Engineer: Which surface of the target does the binder cover? The target is an ArsR family transcription regulator from Lactobacillaceae, and the binder is a nanobody.

Target sequence: MVSSEEALQEFRETIPIFEVLADERRQQIMIELSQHAQGMTVGELTERMHISQPAVSHQLKTLKERHFVAVEHQGTRNYYRVTFDAPLTQVEHLIHTLKADLELKPYLH

Starting nanobody: EVQLVESGGGLVQAGGSLRLSCVASGITLSNGLNAWYRQPPGNERDWVATIYRDWTNYADSVKGRFTVSRDNAKNTLYLQMNSLEPEDTATYYCWDQRNDIWGQGTLVTVSS

Predicted complex (target, then binder):
């Protein structure tokens, strides 16, 4: 059983993940990448977005630094893909905590 | 000083096992999010395994072969690697999310 104080602490620990995901450009990049298991280059992503390639590249740098995407070098090209690693594990754990402590069980049969 | 120090890497034959350790100093690992990443030659770091509180998660390529664990009394993160394959050859890094720090890495070479 997790106390209300422990649940609040976990919520606060998870805020930086939500801050990364709160940007519409980063949301669109994540969705596009999730549909391409082999990854996408900056150029390919830019063709699907309505912002400049330098802007796409900047958002990819942020996503990579925050562990939402990984990059693979193949020759002269860089392929980006979604990793769903540490961020996913932490968000799933938060949802589990909320289900256990906030009496959301009736909604989750 | 705040740091993470990996050890336990080395040369191993395919099918073999290794146990990596990551000792933290200046910070406490307990209940936090810690992860192992690996960097294959000529490429960038790729995720291997995560431990957060009482949960663990693994990349598909290592599921069933690798186990991440943490000993809070020793402030140490572990990665047990079994059934090693040549494709597991990489420099392995531990990561602490709260402080956003990495260790220096330990090289694992798996020969065929």
């Amino acid at each position: 059983m997790v106390s209300s104080e422990e649940a609040l602490q976990e919520f606060r620990e998870t805020i930086p993940i939500f801050e990364v995901l709160a940007d519409e450009r980063r949301q669109q990049i994540m969705i596009e990448l999730s549909q391409h298991a082999q990854g996408m280059t900056v150029g390919e992503l830019t063709e699907r977005m309505h912002i400049s390639q330098p802007a796409v590249s900047h958002q990819l740098k942020t996503l990579k630094e925050r562990h939402f995407v990984a990059v693979e070098h193949q020759g002269t090209r860089n392929y980006y893909r979604v990793t769903f690693d540490a961020p996913l594990t932490q968000v799933e754990h938060l949802i589990h905590t909320l289900k256990a402590d906030l009496e959301l069980k009736p909604y989750l049969h | 000083e705040v740091q993470l120090v990996e050890s336990g890497g080395g040369l191993v034959q395919a099918g073999g096992s290794l146990r990596l350790s990551c000792v933290a100093s200046g910070i406490t690992l307990s209940n936090g999010l810690n992860a192992w990443y690996r960097q294959p030659p000529g490429n960038e770091r790729d995720w291997v395994a995560t431990i957060y509180r009482d949960w663990t998660n693994y990349a598909d390529s290592v599921k069933g072969r690798f186990t991440v664990s943490r000993d809070n009394a020793k402030n140490t993160l572990y990665l047990q690697m079994n059934s090693l394959e040549p494709e597991d050859t990489a420099t392995y890094y531990c990561w602490d999310q709260r402080n956003d720090i990495w260790g220096q890495g330990t090289l694992v070479t798996v020969s065929s």

Analyst: It covers a helical face, including target Glu10, Glu13 and the stretch from Asp85 to His96, and extends past His67 onto neighbouring strands. The binder's CDR loops mostly meet the helices, while its framework reaches the strands. Numbering is sequential along each chain. Every structure and binding effect here is computed rather than measured.

Engineer: The first round mutates binder tyrosine 52 to lysine, in CDR2. What happens?

Analyst: Predicted binding is sharply reduced. Tyr52 lies against target Glu10, Gln90 and His93 and hydrogen bonds to Glu13. Lysine might seem suited to those glutamates, but the model finds no reliable placement for the binder, suggesting that charge cannot replace the ring.

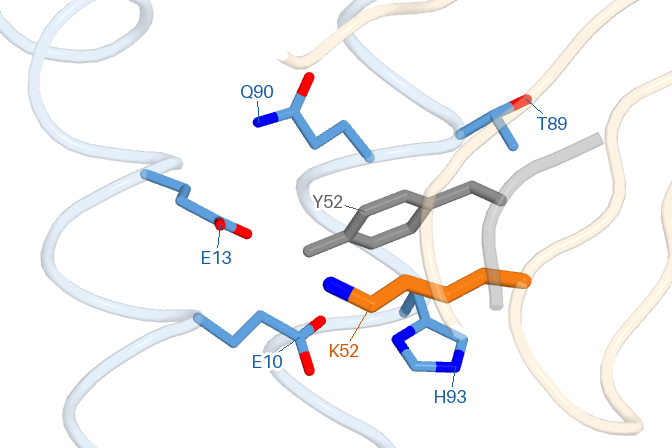
Tyrosine 52 to lysine near target Glu10, Glu13, Gln90 and His93, with the old side chain gray, the new one orange and target residues blue. In every panel, a dashed line is a polar contact in that particular model; some don't hold up in repeat predictions, and the text doesn't count them.

Engineer: What about threonine 50 to serine with tyrosine 52 to leucine?

Analyst: The pair is less likely to bind, by the model. Ser50 keeps target Thr89 but loses Ala86. Leu52 still touches Gln90 and His93 but misses both glutamates, and binder Arg53 loses Glu10. Both replacements are smaller, and either could be responsible.

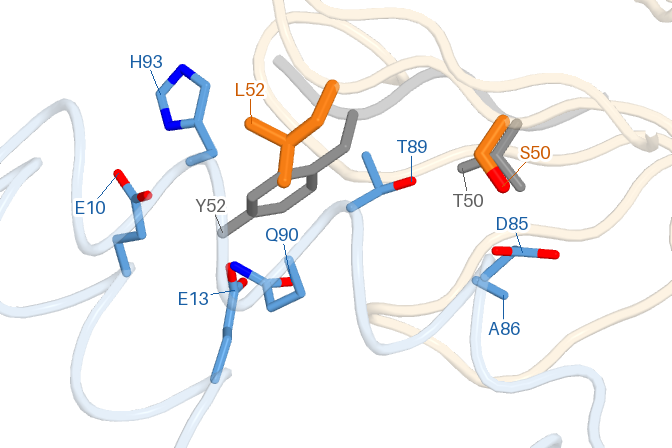
Threonine 50 to serine and tyrosine 52 to leucine, near target Glu10, Glu13, Ala86, Thr89, Gln90 and His93.

Engineer: And arginine 53 to tyrosine, also in CDR2?

Analyst: Predicted binding is improved, and this becomes the current lead. Arg53 forms salt bridges with target Glu10 and Glu13. Tyrosine gives these up but still rests against Glu10 and His93, while binder Tyr52 and Asp54 lose hydrogen bonds. The contacts alone don't explain the gain, though a rigid ring may pack here more readily than a flexible arginine.

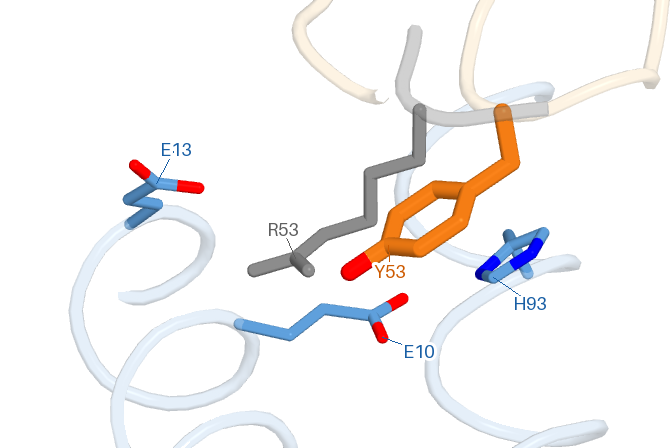
Arginine 53 to tyrosine beside target Glu10, Glu13 and His93.

Engineer: With Tyr53 carried forward, how does leucine 33 to isoleucine fare in CDR1?

Analyst: It reduces predicted binding. Leu33 touches target Gln90, and isoleucine adds Ala86, so the result is not down to lost contact. Branching close to the backbone may fit this position poorly.

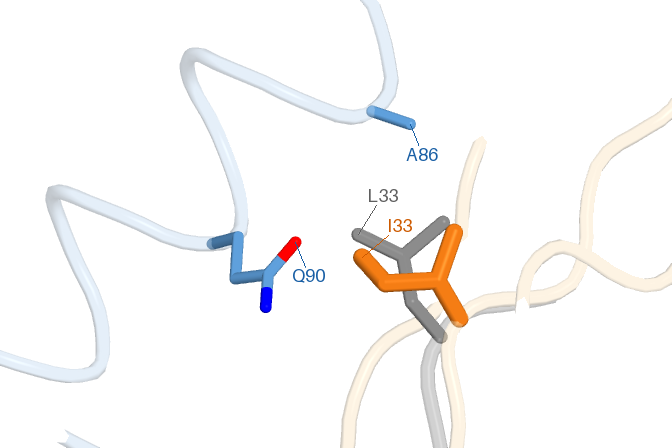
Leucine 33 to isoleucine beside target Ala86 and Gln90.

Engineer: What does arginine 98 to tyrosine do in CDR3?

Analyst: By the model, that design is less likely to bind. In the current lead, Arg98 makes a salt bridge with target Glu13, whereas tyrosine finds no lasting partner. The missing charge pair may contribute, but so may the bulky ring.

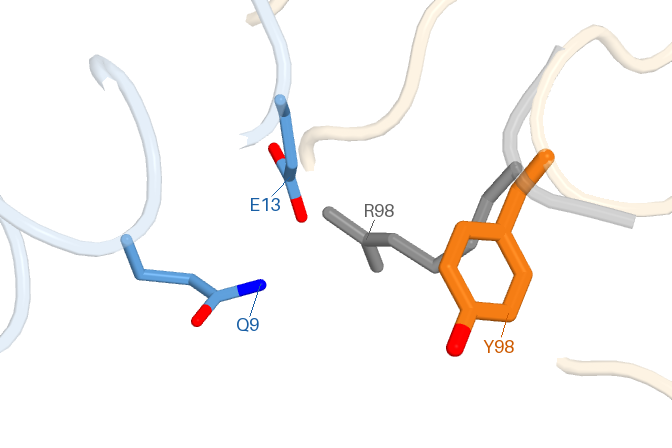
Arginine 98 to tyrosine near target Gln9 and Glu13.

Engineer: Suppose leucine 33 to tyrosine comes with tyrosine 53 to threonine.

Analyst: Predicted binding is greatly reduced. Tyr33 touches target Ala86 and Gln90 and hydrogen bonds to the Ala86 backbone. Thr53 hydrogen bonds to His93 but gives up the ring's packing against it and Glu10. The new hydrogen bonds don't rescue the pair, and neither mutation can be singled out.

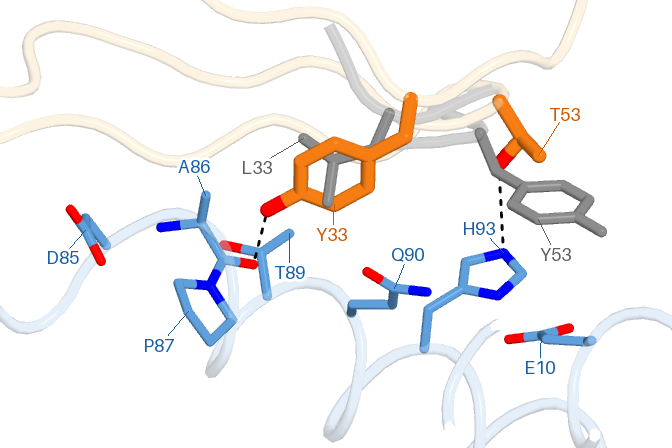
Leucine 33 to tyrosine and tyrosine 53 to threonine, near target Glu10, Ala86, Gln90 and His93.

Engineer: How about tryptophan 55 to leucine, in CDR2?

Analyst: Here predicted binding is reduced. Trp55 spreads across target Glu92, His93 and His96. Leucine keeps the first two and picks up Thr89, but no longer reaches His96. A broad ring probably covers these helix turns better.

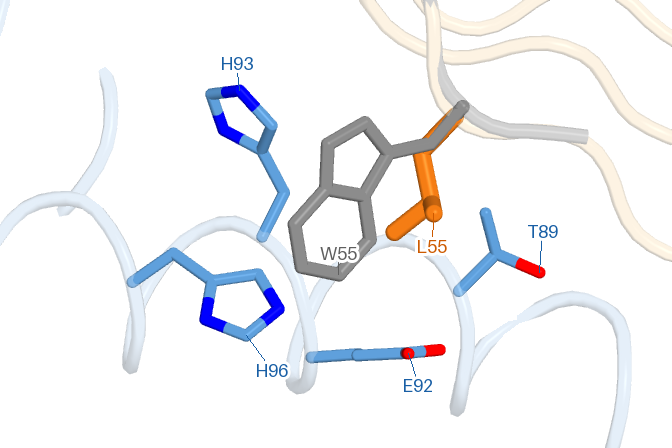
Tryptophan 55 to leucine against target Thr89, Glu92, His93 and His96.

Engineer: And tyrosine 58 to leucine, at the end of that loop?

Analyst: Predicted binding is essentially unchanged, so the current lead stays. Tyr58 only grazes target Asp85, and leucine makes no consistent contact, as fits a peripheral position. Binder Tyr37 also loses its hydrogen bond to target His67, at no evident cost.

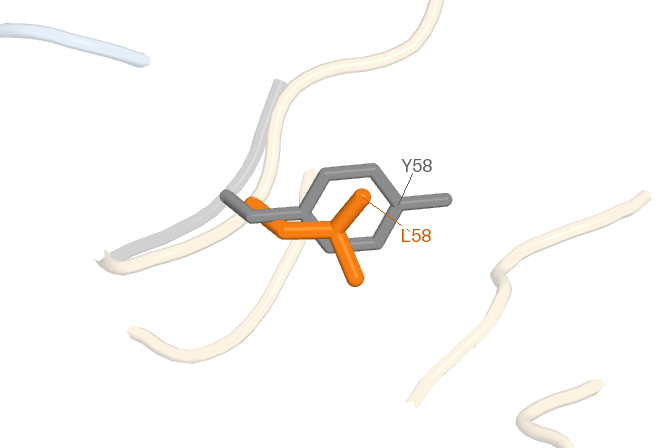
Tyrosine 58 to leucine, with no target residue close enough to be drawn.

Engineer: What comes of asparagine 57 to tyrosine together with tryptophan 95 to phenylalanine?

Analyst: The design is much less likely to bind, by the model. Asn57 in CDR2 hydrogen bonds to target Thr89 and the Asp85 backbone. Tyrosine trades these for packing on Thr89 and a hydrogen bond to Glu92. In CDR3, Phe95 keeps tryptophan's contact with target His67. Losing asparagine's close polar fit is a plausible cause, though the smaller ring at 95 could also matter.

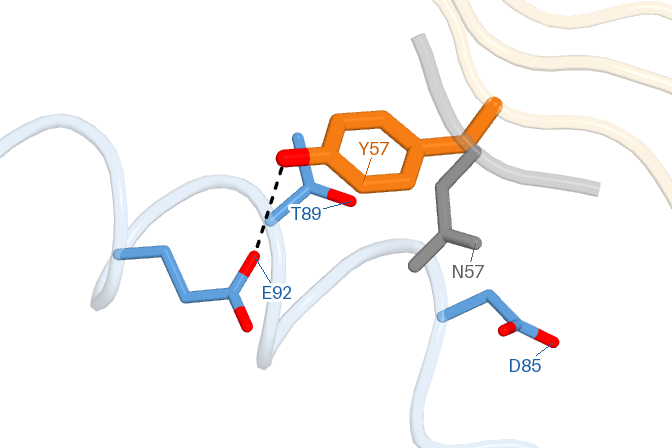
Asparagine 57 to tyrosine near target Asp85, Thr89 and Glu92.

Engineer: What if a round combines leucine 33 to glutamine and arginine 98 to lysine?

Analyst: That leaves predicted binding about the same, and neither is kept. Gln33 touches target Ala86 and hydrogen bonds to Gln90, while Lys98 fails to hold Glu13. Either the effects offset each other, or that salt bridge matters less than the tyrosine mutation at 98 suggests.

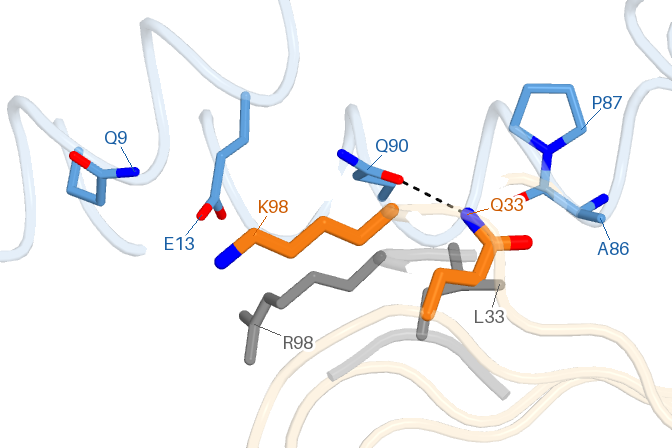
Leucine 33 to glutamine and arginine 98 to lysine, near target Glu13, Ala86 and Gln90.

Engineer: And tyrosine 53 to isoleucine with glutamine 97 to isoleucine?

Analyst: Together they reduce predicted binding substantially. Ile53 keeps target His93 but loses Glu10. In CDR3, Ile97 touches His67 and Ala86 but cannot make glutamine's hydrogen bond to Gln90. Binder Leu33 also loses Gln90, and framework Asn43 leaves target Glu72 and His73, so the cost may be spread across the interface.

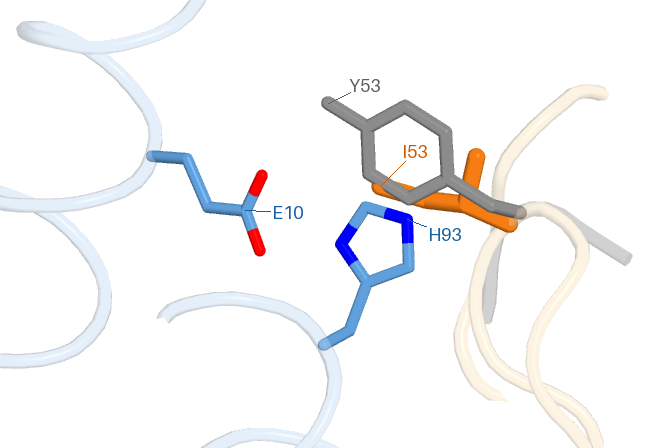
Tyrosine 53 to isoleucine beside target Glu10 and His93.

Engineer: How does tyrosine 52 to serine fare?

Analyst: It is far less likely to bind, by the model, and no dependable pose emerges. Serine offers a hydroxyl but is much too short to span target Glu10, Gln90 and His93. As with lysine, removing the ring seems to remove an anchor.

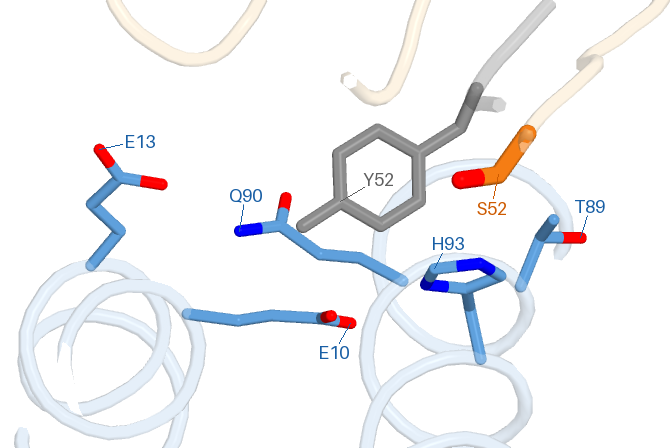
Tyrosine 52 to serine near target Glu10, Glu13, Gln90 and His93.

Engineer: Then what about tyrosine 52 to phenylalanine plus tyrosine 53 to threonine?

Analyst: Predicted binding is again heavily reduced. Phe52 preserves the packing on target Glu10, Gln90 and His93. Thr53 touches and hydrogen bonds to His93 but loses Glu10. Threonine is common to this round and an earlier large drop, which makes it a suspect, although Phe52 also lacks tyrosine's hydroxyl.

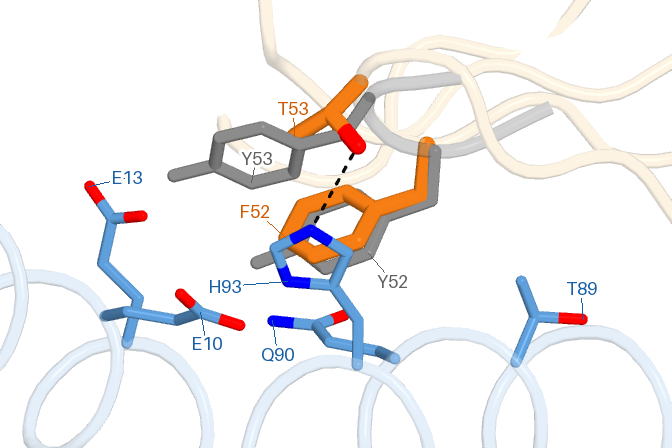
Tyrosine 52 to phenylalanine and tyrosine 53 to threonine, near target Glu10, Glu13, Gln90 and His93.

Engineer: And tyrosine 52 to phenylalanine with tyrosine 53 to glycine?

Analyst: Predicted binding is reduced against the current lead, though less severely. Phe52 packs as before, and Gly53 has no stable contact with the target. Only position 53 differs from the previous round, so threonine appears to cost more than having no side chain. Perhaps its branching strains the loop.

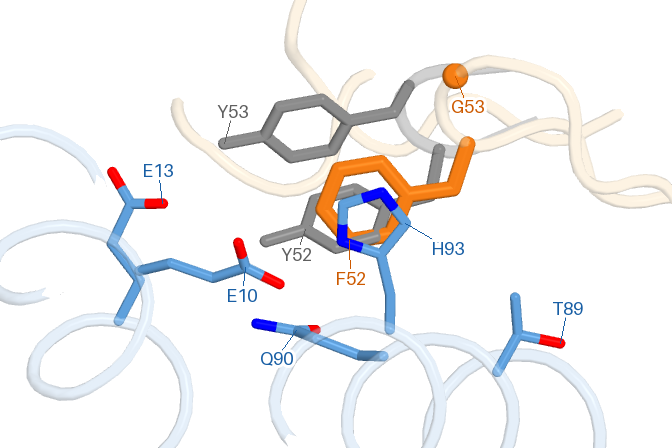
Tyrosine 52 to phenylalanine and tyrosine 53 to glycine, near target Glu10, Glu13, Gln90 and His93.

Engineer: What happens with leucine 33 to phenylalanine and tyrosine 58 to tryptophan?

Analyst: This design is more likely to bind, by the model, and becomes the current lead. Phe33 covers target Ala86 as well as Gln90, Trp58 still only brushes Asp85, and binder Tyr52 regains its hydrogen bond to Glu13. A flat ring may suit the surface around the small Ala86. Reaching that residue is not enough, since isoleucine does so too, and the credit cannot be divided between the two mutations.

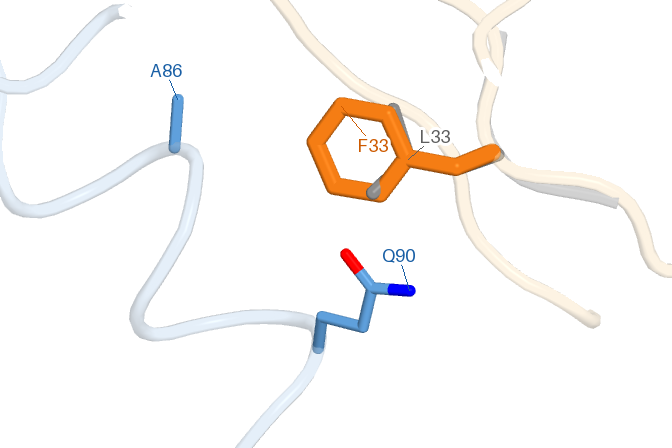
Leucine 33 to phenylalanine beside target Ala86 and Gln90.

Engineer: With both carried forward, what about threonine 50 to tryptophan and asparagine 57 to aspartate?

Analyst: Predicted binding is strongly reduced. Thr50 only skims target Ala86, while the much larger tryptophan presses on Thr89. Asp57 loses the hydrogen bonds to Thr89 and the Asp85 backbone. The binder shifts, with Phe33 leaving Gln90 and Asn43 leaving Glu72 and His73. Crowding at 50, or a negative charge near target Asp85 and Glu92, could be to blame.

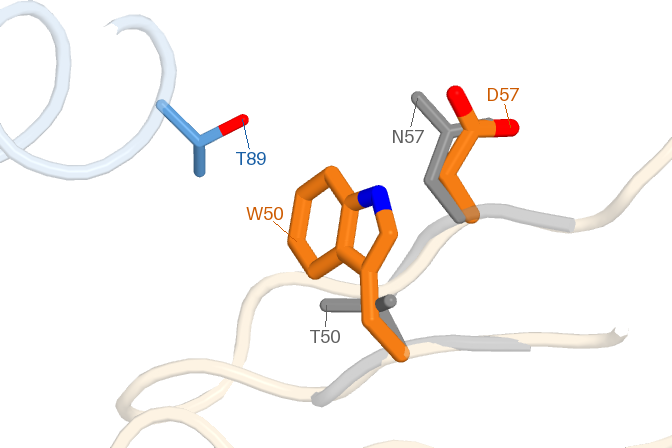
Threonine 50 to tryptophan and asparagine 57 to aspartate near target Thr89, with the old binder laid onto the new pose.

Engineer: Which design comes out best overall?

Analyst: The one carrying leucine 33 to phenylalanine, arginine 53 to tyrosine and tyrosine 58 to tryptophan. Its predicted binding is greatly improved over the start, and its interface is modelled with confidence.

Final nanobody: EVQLVESGGGLVQAGGSLRLSCVASGITLSNGFNAWYRQPPGNERDWVATIYYDWTNWADSVKGRFTVSRDNAKNTLYLQMNSLEPEDTATYYCWDQRNDIWGQGTLVTVSS

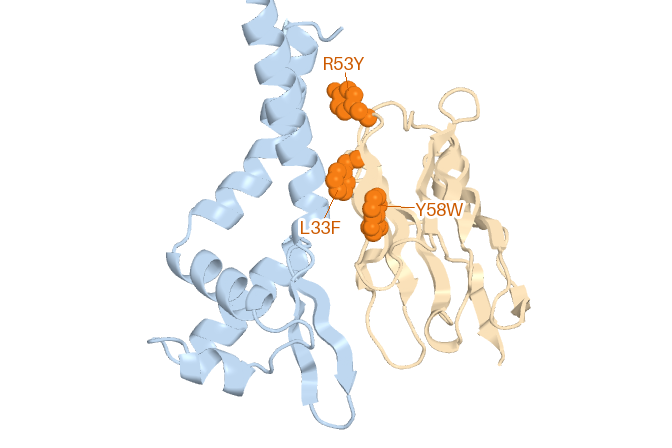
The whole final complex, with the target pale blue, the binder pale orange and side chains that differ from the start as orange spheres.

Engineer: So what does this target want from a binder?

Analyst: The predictions favor aromatic side chains across its helical face. Binder Tyr52 has the clearest support, spanning target Glu10, Gln90 and His93. Tyr53 adds a ring against His93, and Trp55 extends the cover to His96. Phe33 over Ala86 and Gln90 is favored in combination with the peripheral Trp58.

Around those rings, the best design keeps polar partners: binder Asn57 for target Thr89 and the Asp85 backbone, Gln97 for Gln90, and Arg98 for Glu13. Binder Tyr37, Trp95 and Trp102 meet target His67. Framework Glu44 and Asp46 pair with target Lys64 and Arg81, though no round tests them.

The predictions argue against losing the rings at 52 or 55, and against isoleucine at 33, threonine at 53 or tyrosine at 98. Replacing Asn57 and adding bulk at 50 also look unfavorable, but that evidence comes only from paired mutations. Nearby glutamates alone do not justify a positive charge, since tyrosine is favored over lysine at 52 and over arginine at 53.